The target is a GntR family transcriptional regulator from Bacillaceae, possibly represented here by a single domain. The binding site is mostly helical, with short stretches of loop, and mixes charged and nonpolar side chains. The binder is an antibody Fv made of VH and VL chains, each numbered sequentially from its first residue. All structures and binding effects described here come from computation rather than experiment.

Target sequence: MVENNKMSAFEVTYEKIRDMIFNGELSNGQKITETKLAEQLGVSRTPIREAIKRLEQEKLIAENRVANPTDRDYQNIFEMRILIEKYAIVKAVQFFTDSDVEEMERLVEIGYSGTKEETMEANKAFHERIVAATKNDVMIDYFNQMQSIIYLFRKTVLHYKRPGLIDEHKAIVDAIKDRDASRAERLIEEHLQADLDFALYYLRK

Starting design: VH: QVQLVQSGAEVKKPGASVKVSCKASGYINKFFQIHWVRQAPGQGLEWMGRIQFSSGDTKYAPRLQDRVTMTRDTSTSTVYMELSSLRSEDTAVYYCASNAYSLKYWGQGTTVTVSS VL: DVVMTQSPLSLPVTLGQPASISCKSSQSLLNDYGNSFLNWFQQRPGQSPRRLIYQVSKRDPGVPDRFSGSGSGTDFTLKISRVEAEDVGVYYCLQVVEGIILFGQGTRLEIK

The predicted pose of the binder on its target:
Amino acid sequence: MVENNKMSAFEVTYEKIRDMIFNGELSNGQKITETKLAEQLGVSRTPIREAIKRLEQEKLIAENRVANPTDRDYQNIFEMRILIEKYAIVKAVQFFTDSDVEEMERLVEIGYSGTKEETMEANKAFHERIVAATKNDVMIDYFNQMQSIIYLFRKTVLHYKRPGLIDEHKAIVDAIKDRDASRAERLIEEHLQADLDFALYYLRK
Amino acid sequence: QVQLVQSGAEVKKPGASVKVSCKASGYINKFFQIHWVRQAPGQGLEWMGRIQFSSGDTKYAPRLQDRVTMTRDTSTSTVYMELSSLRSEDTAVYYCASNAYSLKYWGQGTTVTVSS
Amino acid sequence: DVVMTQSPLSLPVTLGQPASISCKSSQSLLNDYGNSFLNWFQQRPGQSPRRLIYQVSKRDPGVPDRFSGSGSGTDFTLKISRVEAEDVGVYYCLQVVEGIILFGQGTRLEIK
């Protein structure tokens, strides 16, 4: 009767395993065993197998192991993010309604005030909404795959919080609100480059 | 925009429980939170806790965590706040408020009176 | 524990004159990213609170420009450049610490 009751056993199982990967209960490179996961989660192997298949499509699992992407993979993903998000933010400046801007401001507020998990989810959603402004399903799908891999790395870099990150998001929203495409494009590129530089510094230590 | 409509006034005896509802209309997404804030007569605002609408995750004020429970019904876009073991000092107007932590939208308030 | 302290608690003001309300925290409230976050609310008699100022200094739509917010670190200020009769009510500051919302005690603004 509630909207959560529409989630299948597959969807519940998928989200649990995904969350185990992101919180480190399943380590990067760890071998995935369907039987152990079925026992641990108290479900049959069928929803486990289907959840693993989806995680493989999303590149979070490869060759029966949790993905272990390299810092080169991260660097390559950020090159692609910069290209996509610079293009997408111009569309956001053009097409965002006042309601869209209000939602972006909400994500910034969560970044300032939320728990660690809430902040991570809001940061992810911030960039997803910008790319969604393109209304290009192919671009959105590729972007979402890249975000899954970046989210996997965030566990490693979460101990090193980059100063000013949320202020950068605020400035980007202000540029969108002001309909200033040139400023928005510059700010998103600078933001993504700063995130990349920060992550590479701590991943290489 | 978001509108929040609360249930009507309640009168309770000490030791009872009260359950106040807050129905949201407008845009609801996975980041939508409902916060509860109460105000005793002549006093300031006291945050009680919040519930994340999509997941049902809660965080309660430490002073109240043993007595407060928040739940939601996604099919009706309604959040409930239940306060147990009522005392006379729980007499207050209870507000729900939303838009994450900045509390942009407020319900009309629900007066709860605890008297013997 | 962090305490938010407002002063004054009672503020009688002559119409057309300025008003200033202080909100101080017992310790610096920078979040994990080195940011501070403070909102101001107005509660008119018999009404729910209304947000006036967010992110220290930004006015909500429909809030007159005679309201301004400023501050950093532990000290924040709400100013009203010229008080009008409609400004009567109680003013609260709000901050968030580790996912917990903290309100100041409130400042009651009244017309002399």

Binder residues carry the label VH or VL, and unlabelled residues belong to the target. Each trial is compared with the parent sequence, the best design up to that point.

## Trial 1: VH F31Y, VL N35R, VL Q55K

With VH F31Y, VL N35R and VL Q55K, computed binding goes down sharply. In the parent sequence, VH F31 rests against L107, I110, E121, A122 and A125, VL N35 touches Y112 and hydrogen-bonds to D167, and VL Q55 grazes E109, Y112 and K170. The variant has no reliable placement, so the damage cannot be traced to one substitution.

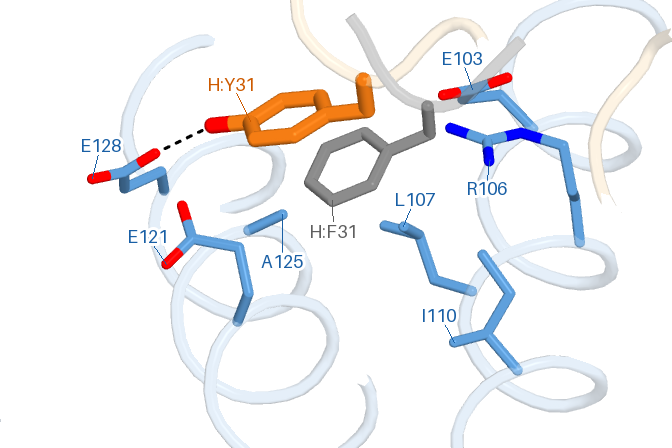
VH F31Y near L107, I110, E121 and A125, with the old side chain gray, the new one orange and target residues blue. Throughout, dashed lines are the polar contacts of just the one model drawn; a bond that most other predictions lack is treated as absent in the text.

## Trial 2: VL D32E

VL D32E leaves predicted affinity about the same. The aspartate forms a salt bridge with K161, whereas the longer glutamate finds no lasting partner. That bridge therefore seems to contribute little, and the parent sequence is retained.

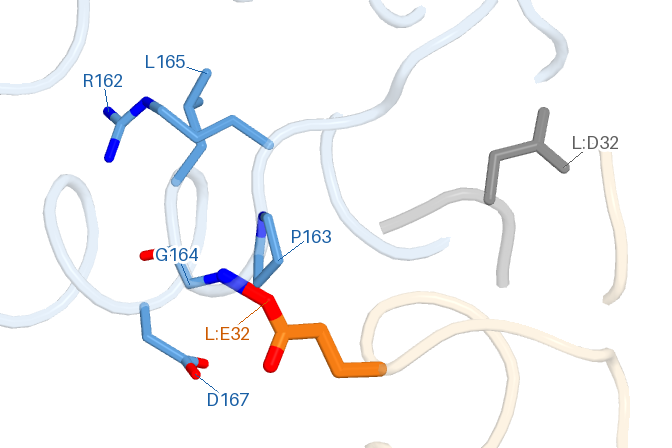
VL D32E near R162, P163, G164, L165 and D167, with the old binder superimposed on the new pose.

## Trial 3: VH I34V, VL N35S, VL K58D

The variant carrying VH I34V, VL N35S and VL K58D is predicted to bind better. VL K58 pairs with D174 but sits near the like-charged K170, and aspartate replaces this arrangement with a salt bridge to K170. VL S35 preserves the contacts with Y112 and D167, while VH position 34 stays out of contact. The charge reversal is a plausible, though not isolated, cause, and all three substitutions are carried forward.

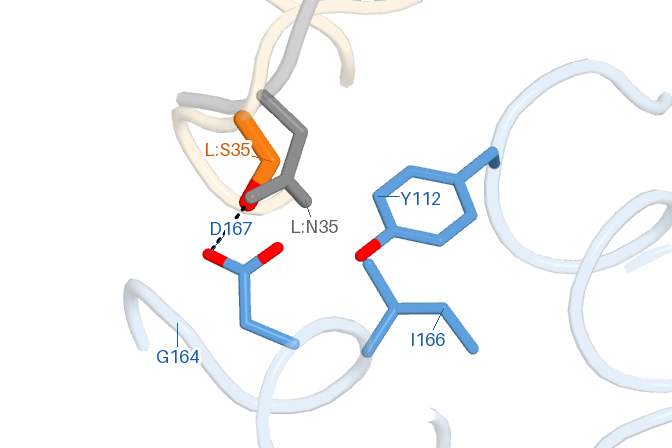
VL N35S beside Y112, G164, I166 and D167.

## Trial 4: VH Q33R

VH Q33R is computed to be unfavorable. Glutamine hydrogen-bonds to E118, but arginine makes no persistent contact, and the binder shifts. Although its charge complements glutamate, the longer side chain may not fit here.

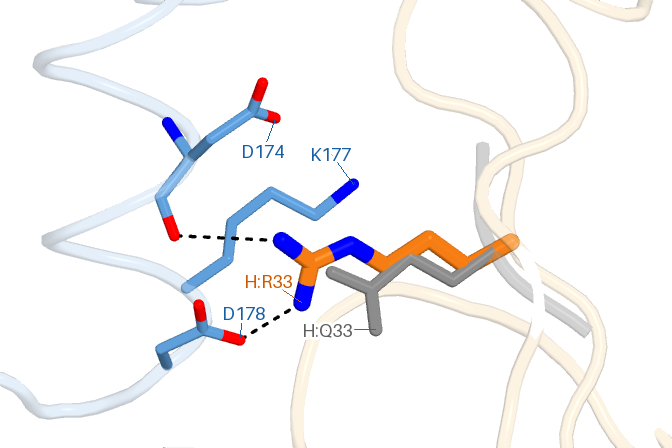
VH Q33R with D174, K177 and D178, the old binder overlaid on the new pose.

## Trial 5: VH Y101W, VL Y33R, VL S36D

Predicted affinity is lower with VH Y101W, VL Y33R and VL S36D. VH Y101 lies against S113 and G114 and hydrogen-bonds to E118. In the variant's shifted pose, tryptophan instead meets E105, V108, E109, Y112 and K170. VL R33 gives up the tyrosine's contacts with N123, G164, L165 and I166, gaining other hydrogen bonds but approaching the positive K161. VL D36 loses a faint contact with Y112. Either tyrosine may help hold the original pose.

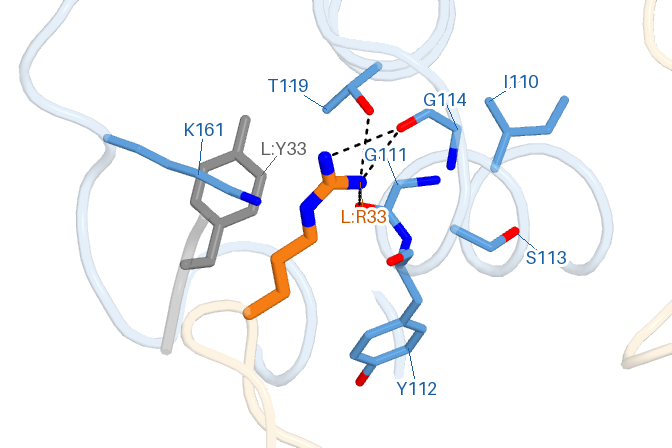
VL Y33R among G111, Y112, G114, T119 and K161.

## Trial 6: VH Y101R, VH S102N, VH Y105K

Combining VH Y101R, VH S102N and VH Y105K gives a design predicted to bind far worse. The original residues hydrogen-bond to E118, E109 and E102, respectively. No dependable complex emerges, which suggests that adding positive charge near these glutamates is no replacement for well-placed hydroxyl groups.

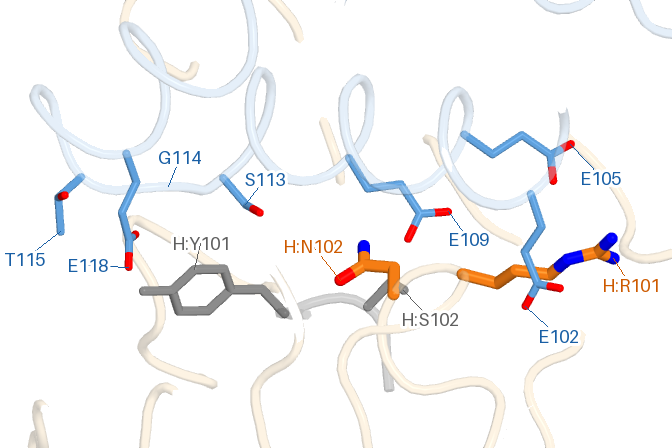
VH Y101R and VH S102N near E109, S113, G114 and E118, with the variant overlaid on the earlier pose.

## Trial 7: VH F31R, VL S35R, VL V96T

Computed binding goes down with VH F31R, VL S35R and VL V96T. VH R31 gains a salt bridge with E103, but keeps only L107 from the phenylalanine's largely nonpolar patch and lies near the positive R106 and R129. VL R35 loses the hydrogen bond to D167, while VL T96 touches S113 as valine does. The lost packing and hydrogen bond probably outweigh the new polar contacts.

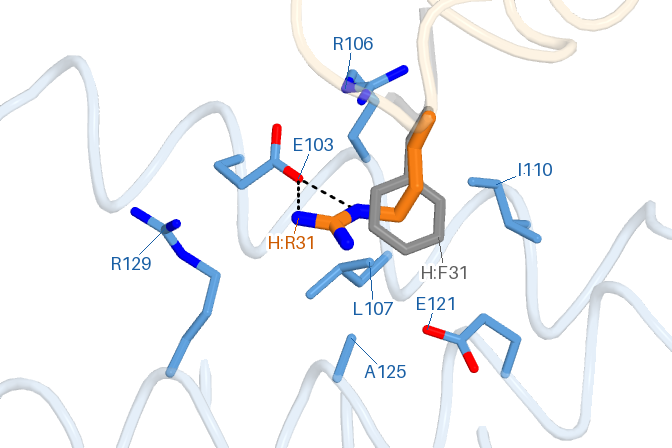
VH F31R among E103, R106, L107, I110 and R129.

## Trial 8: VH N29S, VH Q52M, VH F53L

Together, VH N29S, VH Q52M and VH F53L are computed to be favorable. Serine keeps the hydrogen bond to E103 but drops the one to R106. The other two positions begin without stable contacts, and only VH M52 comes to brush E118. Elsewhere, VL G99 gains a backbone hydrogen bond with S113 and VH S102 packs against E109, while VH Q33 releases E118. These mixed changes do not clearly explain the gain. The variant becomes the parent sequence.

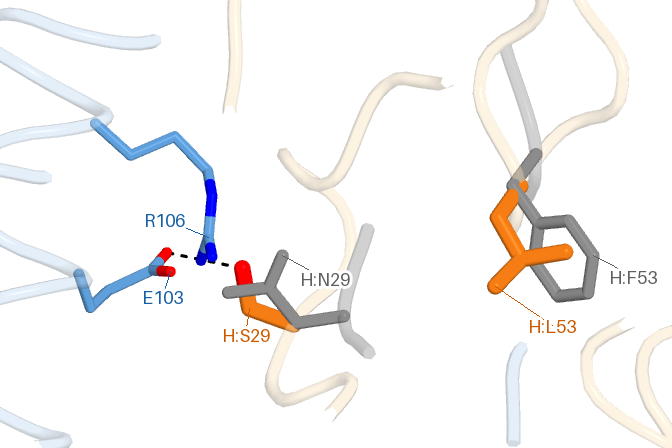
VH N29S and VH F53L, shown with E103 and R106.

## Trial 9: VH S29D, VH Q33F, VH N99R

The substitutions VH S29D, VH Q33F and VH N99R yield lower predicted affinity. VH D29 pairs with R106 but turns a hydrogen bond with E103 into a like-charge encounter. VH F33 presses against the charged E118. VH R99 trades hydrogen bonds to R106 for salt bridges with E102, E105 and E109, and the VL G99 bond to S113 disappears. Additional salt bridges alone do not ensure better computed binding.

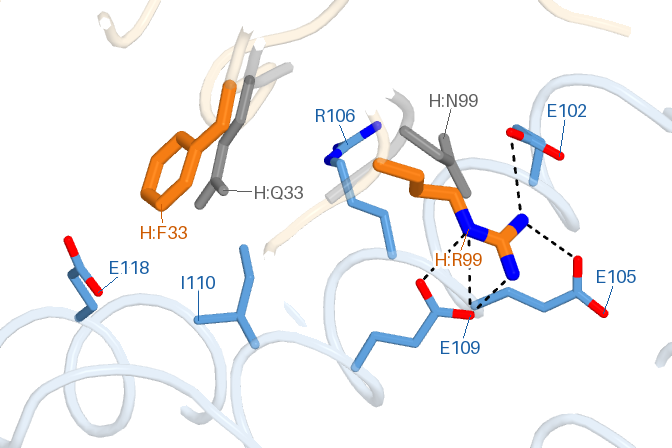
VH N99R and VH Q33F near E102, E105, R106, E109 and E118.

## Trial 10: VH I28M, VH Q33D, VL V96R

With VH I28M, VH Q33D and VL V96R, predicted affinity is much lower. The binder adopts a different pose. VH D33 leaves the vicinity of I110 and E118 to pair with K177, VL R96 leaves S113 for K177 and D178, and VH position 28, previously free, touches E105. Repulsion from E118 or crowding at S113 could disfavor the original arrangement.

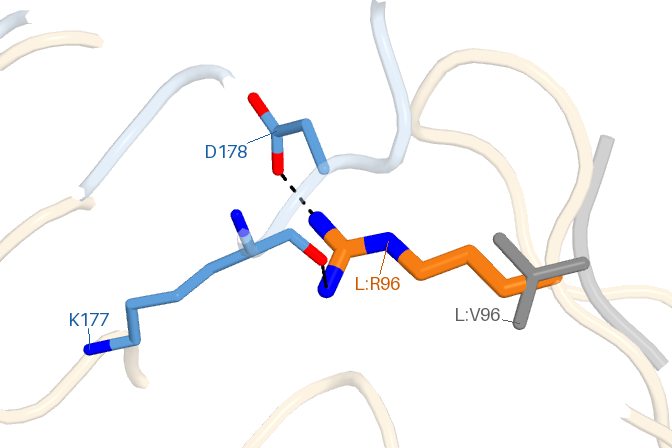
VL V96R beside K177 and D178, with the old binder superimposed on the new pose.

## Trial 11: VH S29N, VH N99K, VL D58K

VH S29N, VH N99K and VL D58K send computed binding steeply down. The parent residues engage E103, R106 and K170, respectively, but the variant cannot be placed with confidence. Two substitutions restore starting residues, so suspicion falls on VH K99, which would put a positive charge near R106. Its effect is not tested separately.

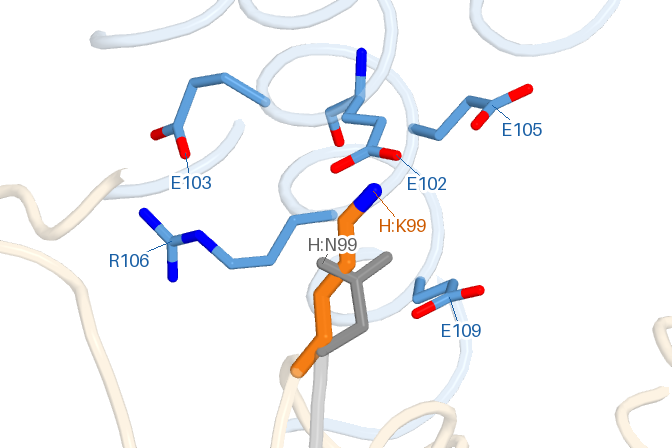
VH N99K near E102, E105, R106 and E109.

## Trial 12: VL G99K

VL G99K is predicted to bind far worse. Glycine forms a backbone-to-backbone hydrogen bond with S113, whereas lysine merely touches T115. Glycine's small size and flexibility probably allow the close approach that this bond requires.

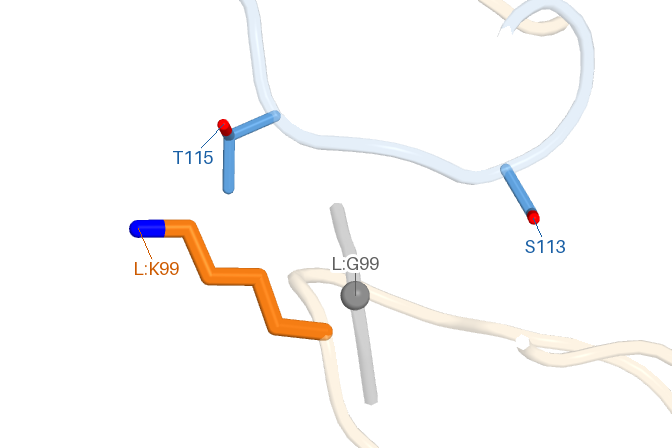
VL G99K beside S113 and T115.

## Trial 13: VH S29R, VH F31Q, VL Y33W

The set VH S29R, VH F31Q and VL Y33W is computed to be strongly unfavorable. It alters the hydrogen-bond partner of E103 and the aromatic rings that meet the L107 and L165 patches. With no trustworthy model of the complex, their separate effects remain unknown.

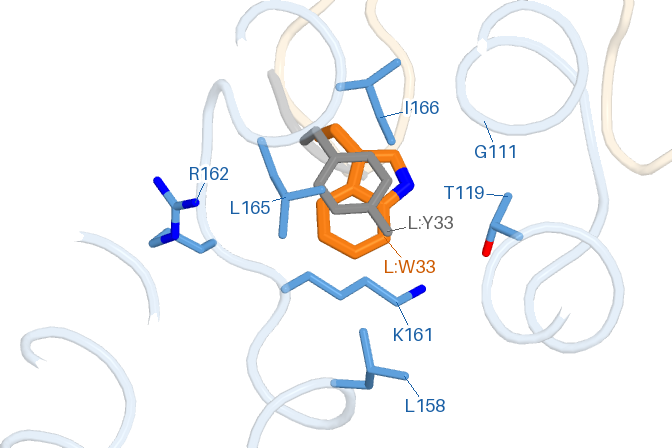
VL Y33W near T119, K161, L165 and I166.

## Trial 14: VL V96G

With VL V96G, computed binding goes up. Valine packs against S113, whereas glycine hydrogen-bonds to it through the backbone. VH Q33 also regains E118, and VH Y101 and VL F37 add contacts with E109. Removing the side chain may let the two surfaces settle together more closely. The substitution joins the parent sequence.

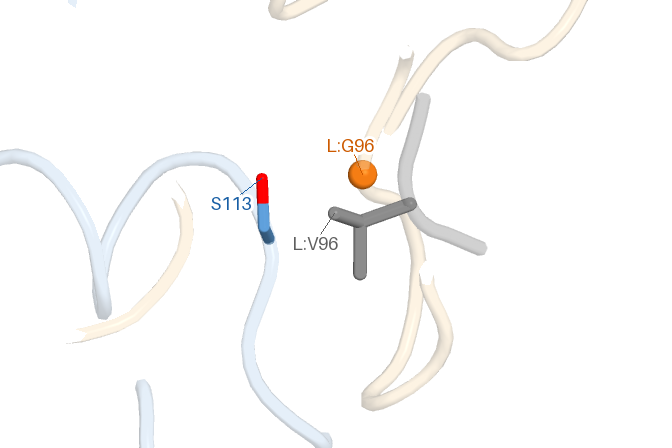
VL V96G next to S113.

## Trial 15: VH Y101F, VH Y105D, VL Y33R

A design with VH Y101F, VH Y105D and VL Y33R is predicted to bind worse. VH F101 retains most of the ring's packing but lacks the hydroxyl for bonding to E118. VH D105 loses E102, plausibly through repulsion. VL R33 keeps the backbone bond to G164 and forms new hydrogen bonds, but loses N123, L165 and I166 and again approaches K161. Any of these changes could contribute.

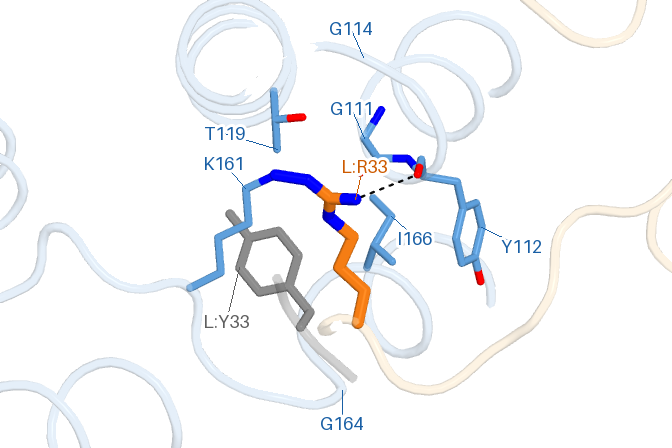
VL Y33R among G111, Y112, T119, K161 and G164.

## Trial 16: VH A100G, VL N31S, VL S35P

Predicted affinity is lower after VH A100G, VL N31S and VL S35P. Removing the VH A100 methyl group sacrifices packing against E109 and I110. The shorter VL S31 loses the hydrogen bond to the Y112 backbone, and VL P35, which cannot donate a hydrogen bond, loses both D167 and Y112. These small contacts appear to matter collectively.

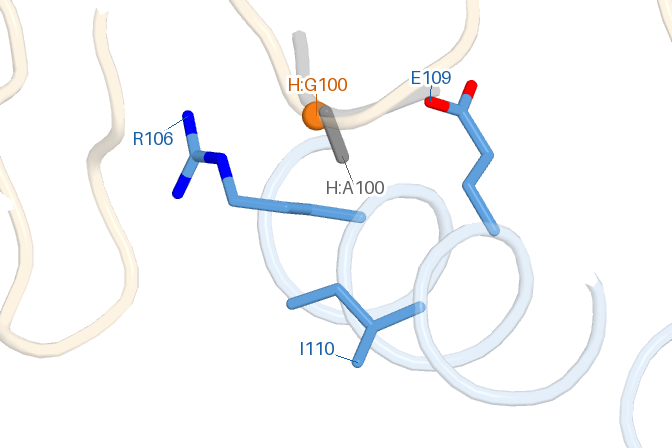
VH A100G near R106, E109 and I110.

## Trial 17: VH R50Y, VH K104W, VL G96R

Computed binding goes down greatly with VH R50Y, VH K104W and VL G96R. The two VH substitutions remove the charges that pair with E118 and E102, and the third puts a long side chain where glycine meets S113. No reliable pose is found, so lost attraction and crowding cannot be told apart.

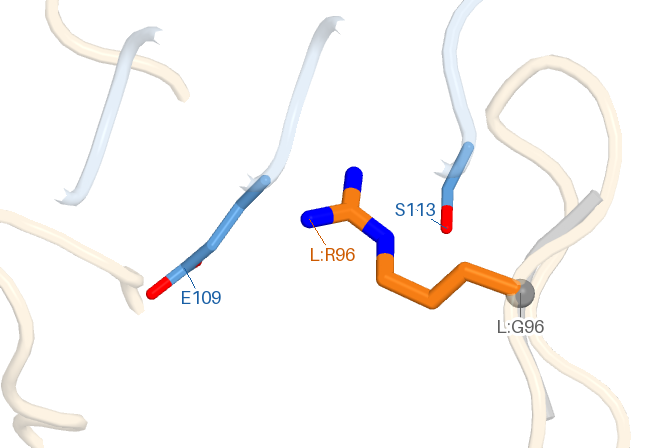
VL G96R near E109 and S113, with the variant overlaid on the earlier pose.

## The final design

The best design comes from trial 14 and carries VH N29S, I34V, Q52M and F53L with VL N35S, K58D and V96G. It is predicted to bind far better than the starting design, and its interface is modelled with confidence.

Final design: VH: QVQLVQSGAEVKKPGASVKVSCKASGYISKFFQVHWVRQAPGQGLEWMGRIMLSSGDTKYAPRLQDRVTMTRDTSTSTVYMELSSLRSEDTAVYYCASNAYSLKYWGQGTTVTVSS VL: DVVMTQSPLSLPVTLGQPASISCKSSQSLLNDYGSSFLNWFQQRPGQSPRRLIYQVSDRDPGVPDRFSGSGSGTDFTLKISRVEAEDVGVYYCLQGVEGIILFGQGTRLEIK

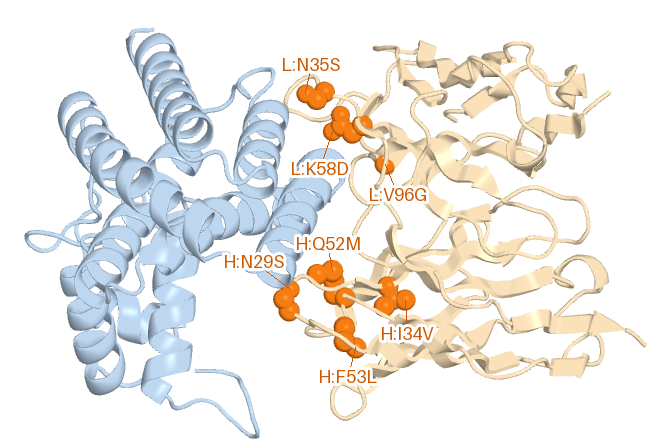
The whole final complex, with the target pale blue, the binder pale orange and side chains that differ from the start as orange spheres.

## What the target wants from a binder

The predictions favor three aromatic anchors: VH F31 on the patch around L107 and I110, VH Y101 against S113 and G114 with a hydrogen bond to E118, and VL Y33 against L165 and I166 with a hydrogen bond to N123. They also favor glycine at VL 96 and VL 99, where the backbone meets S113. These two preferences are supported by single substitutions, while most others are inferred from combinations.

Around this core, the favored design uses neutral polar side chains: VH S29 for E103, VH Q33 for E118, VH N99 for R106, VH S102 for E109, VH Y105 for E102, VL N31 for the Y112 backbone and VL S35 for D167. VH A100 supplies a small nonpolar contact with I110. Salt bridges link VH R50 to E118, VH K104 to E102 and VL D58 to K170.

The predictions argue against long side chains near S113, arginine at VH 33, charged replacements for the aromatic anchors, and new salt bridges that bring a like charge close by or displace existing hydrogen bonds.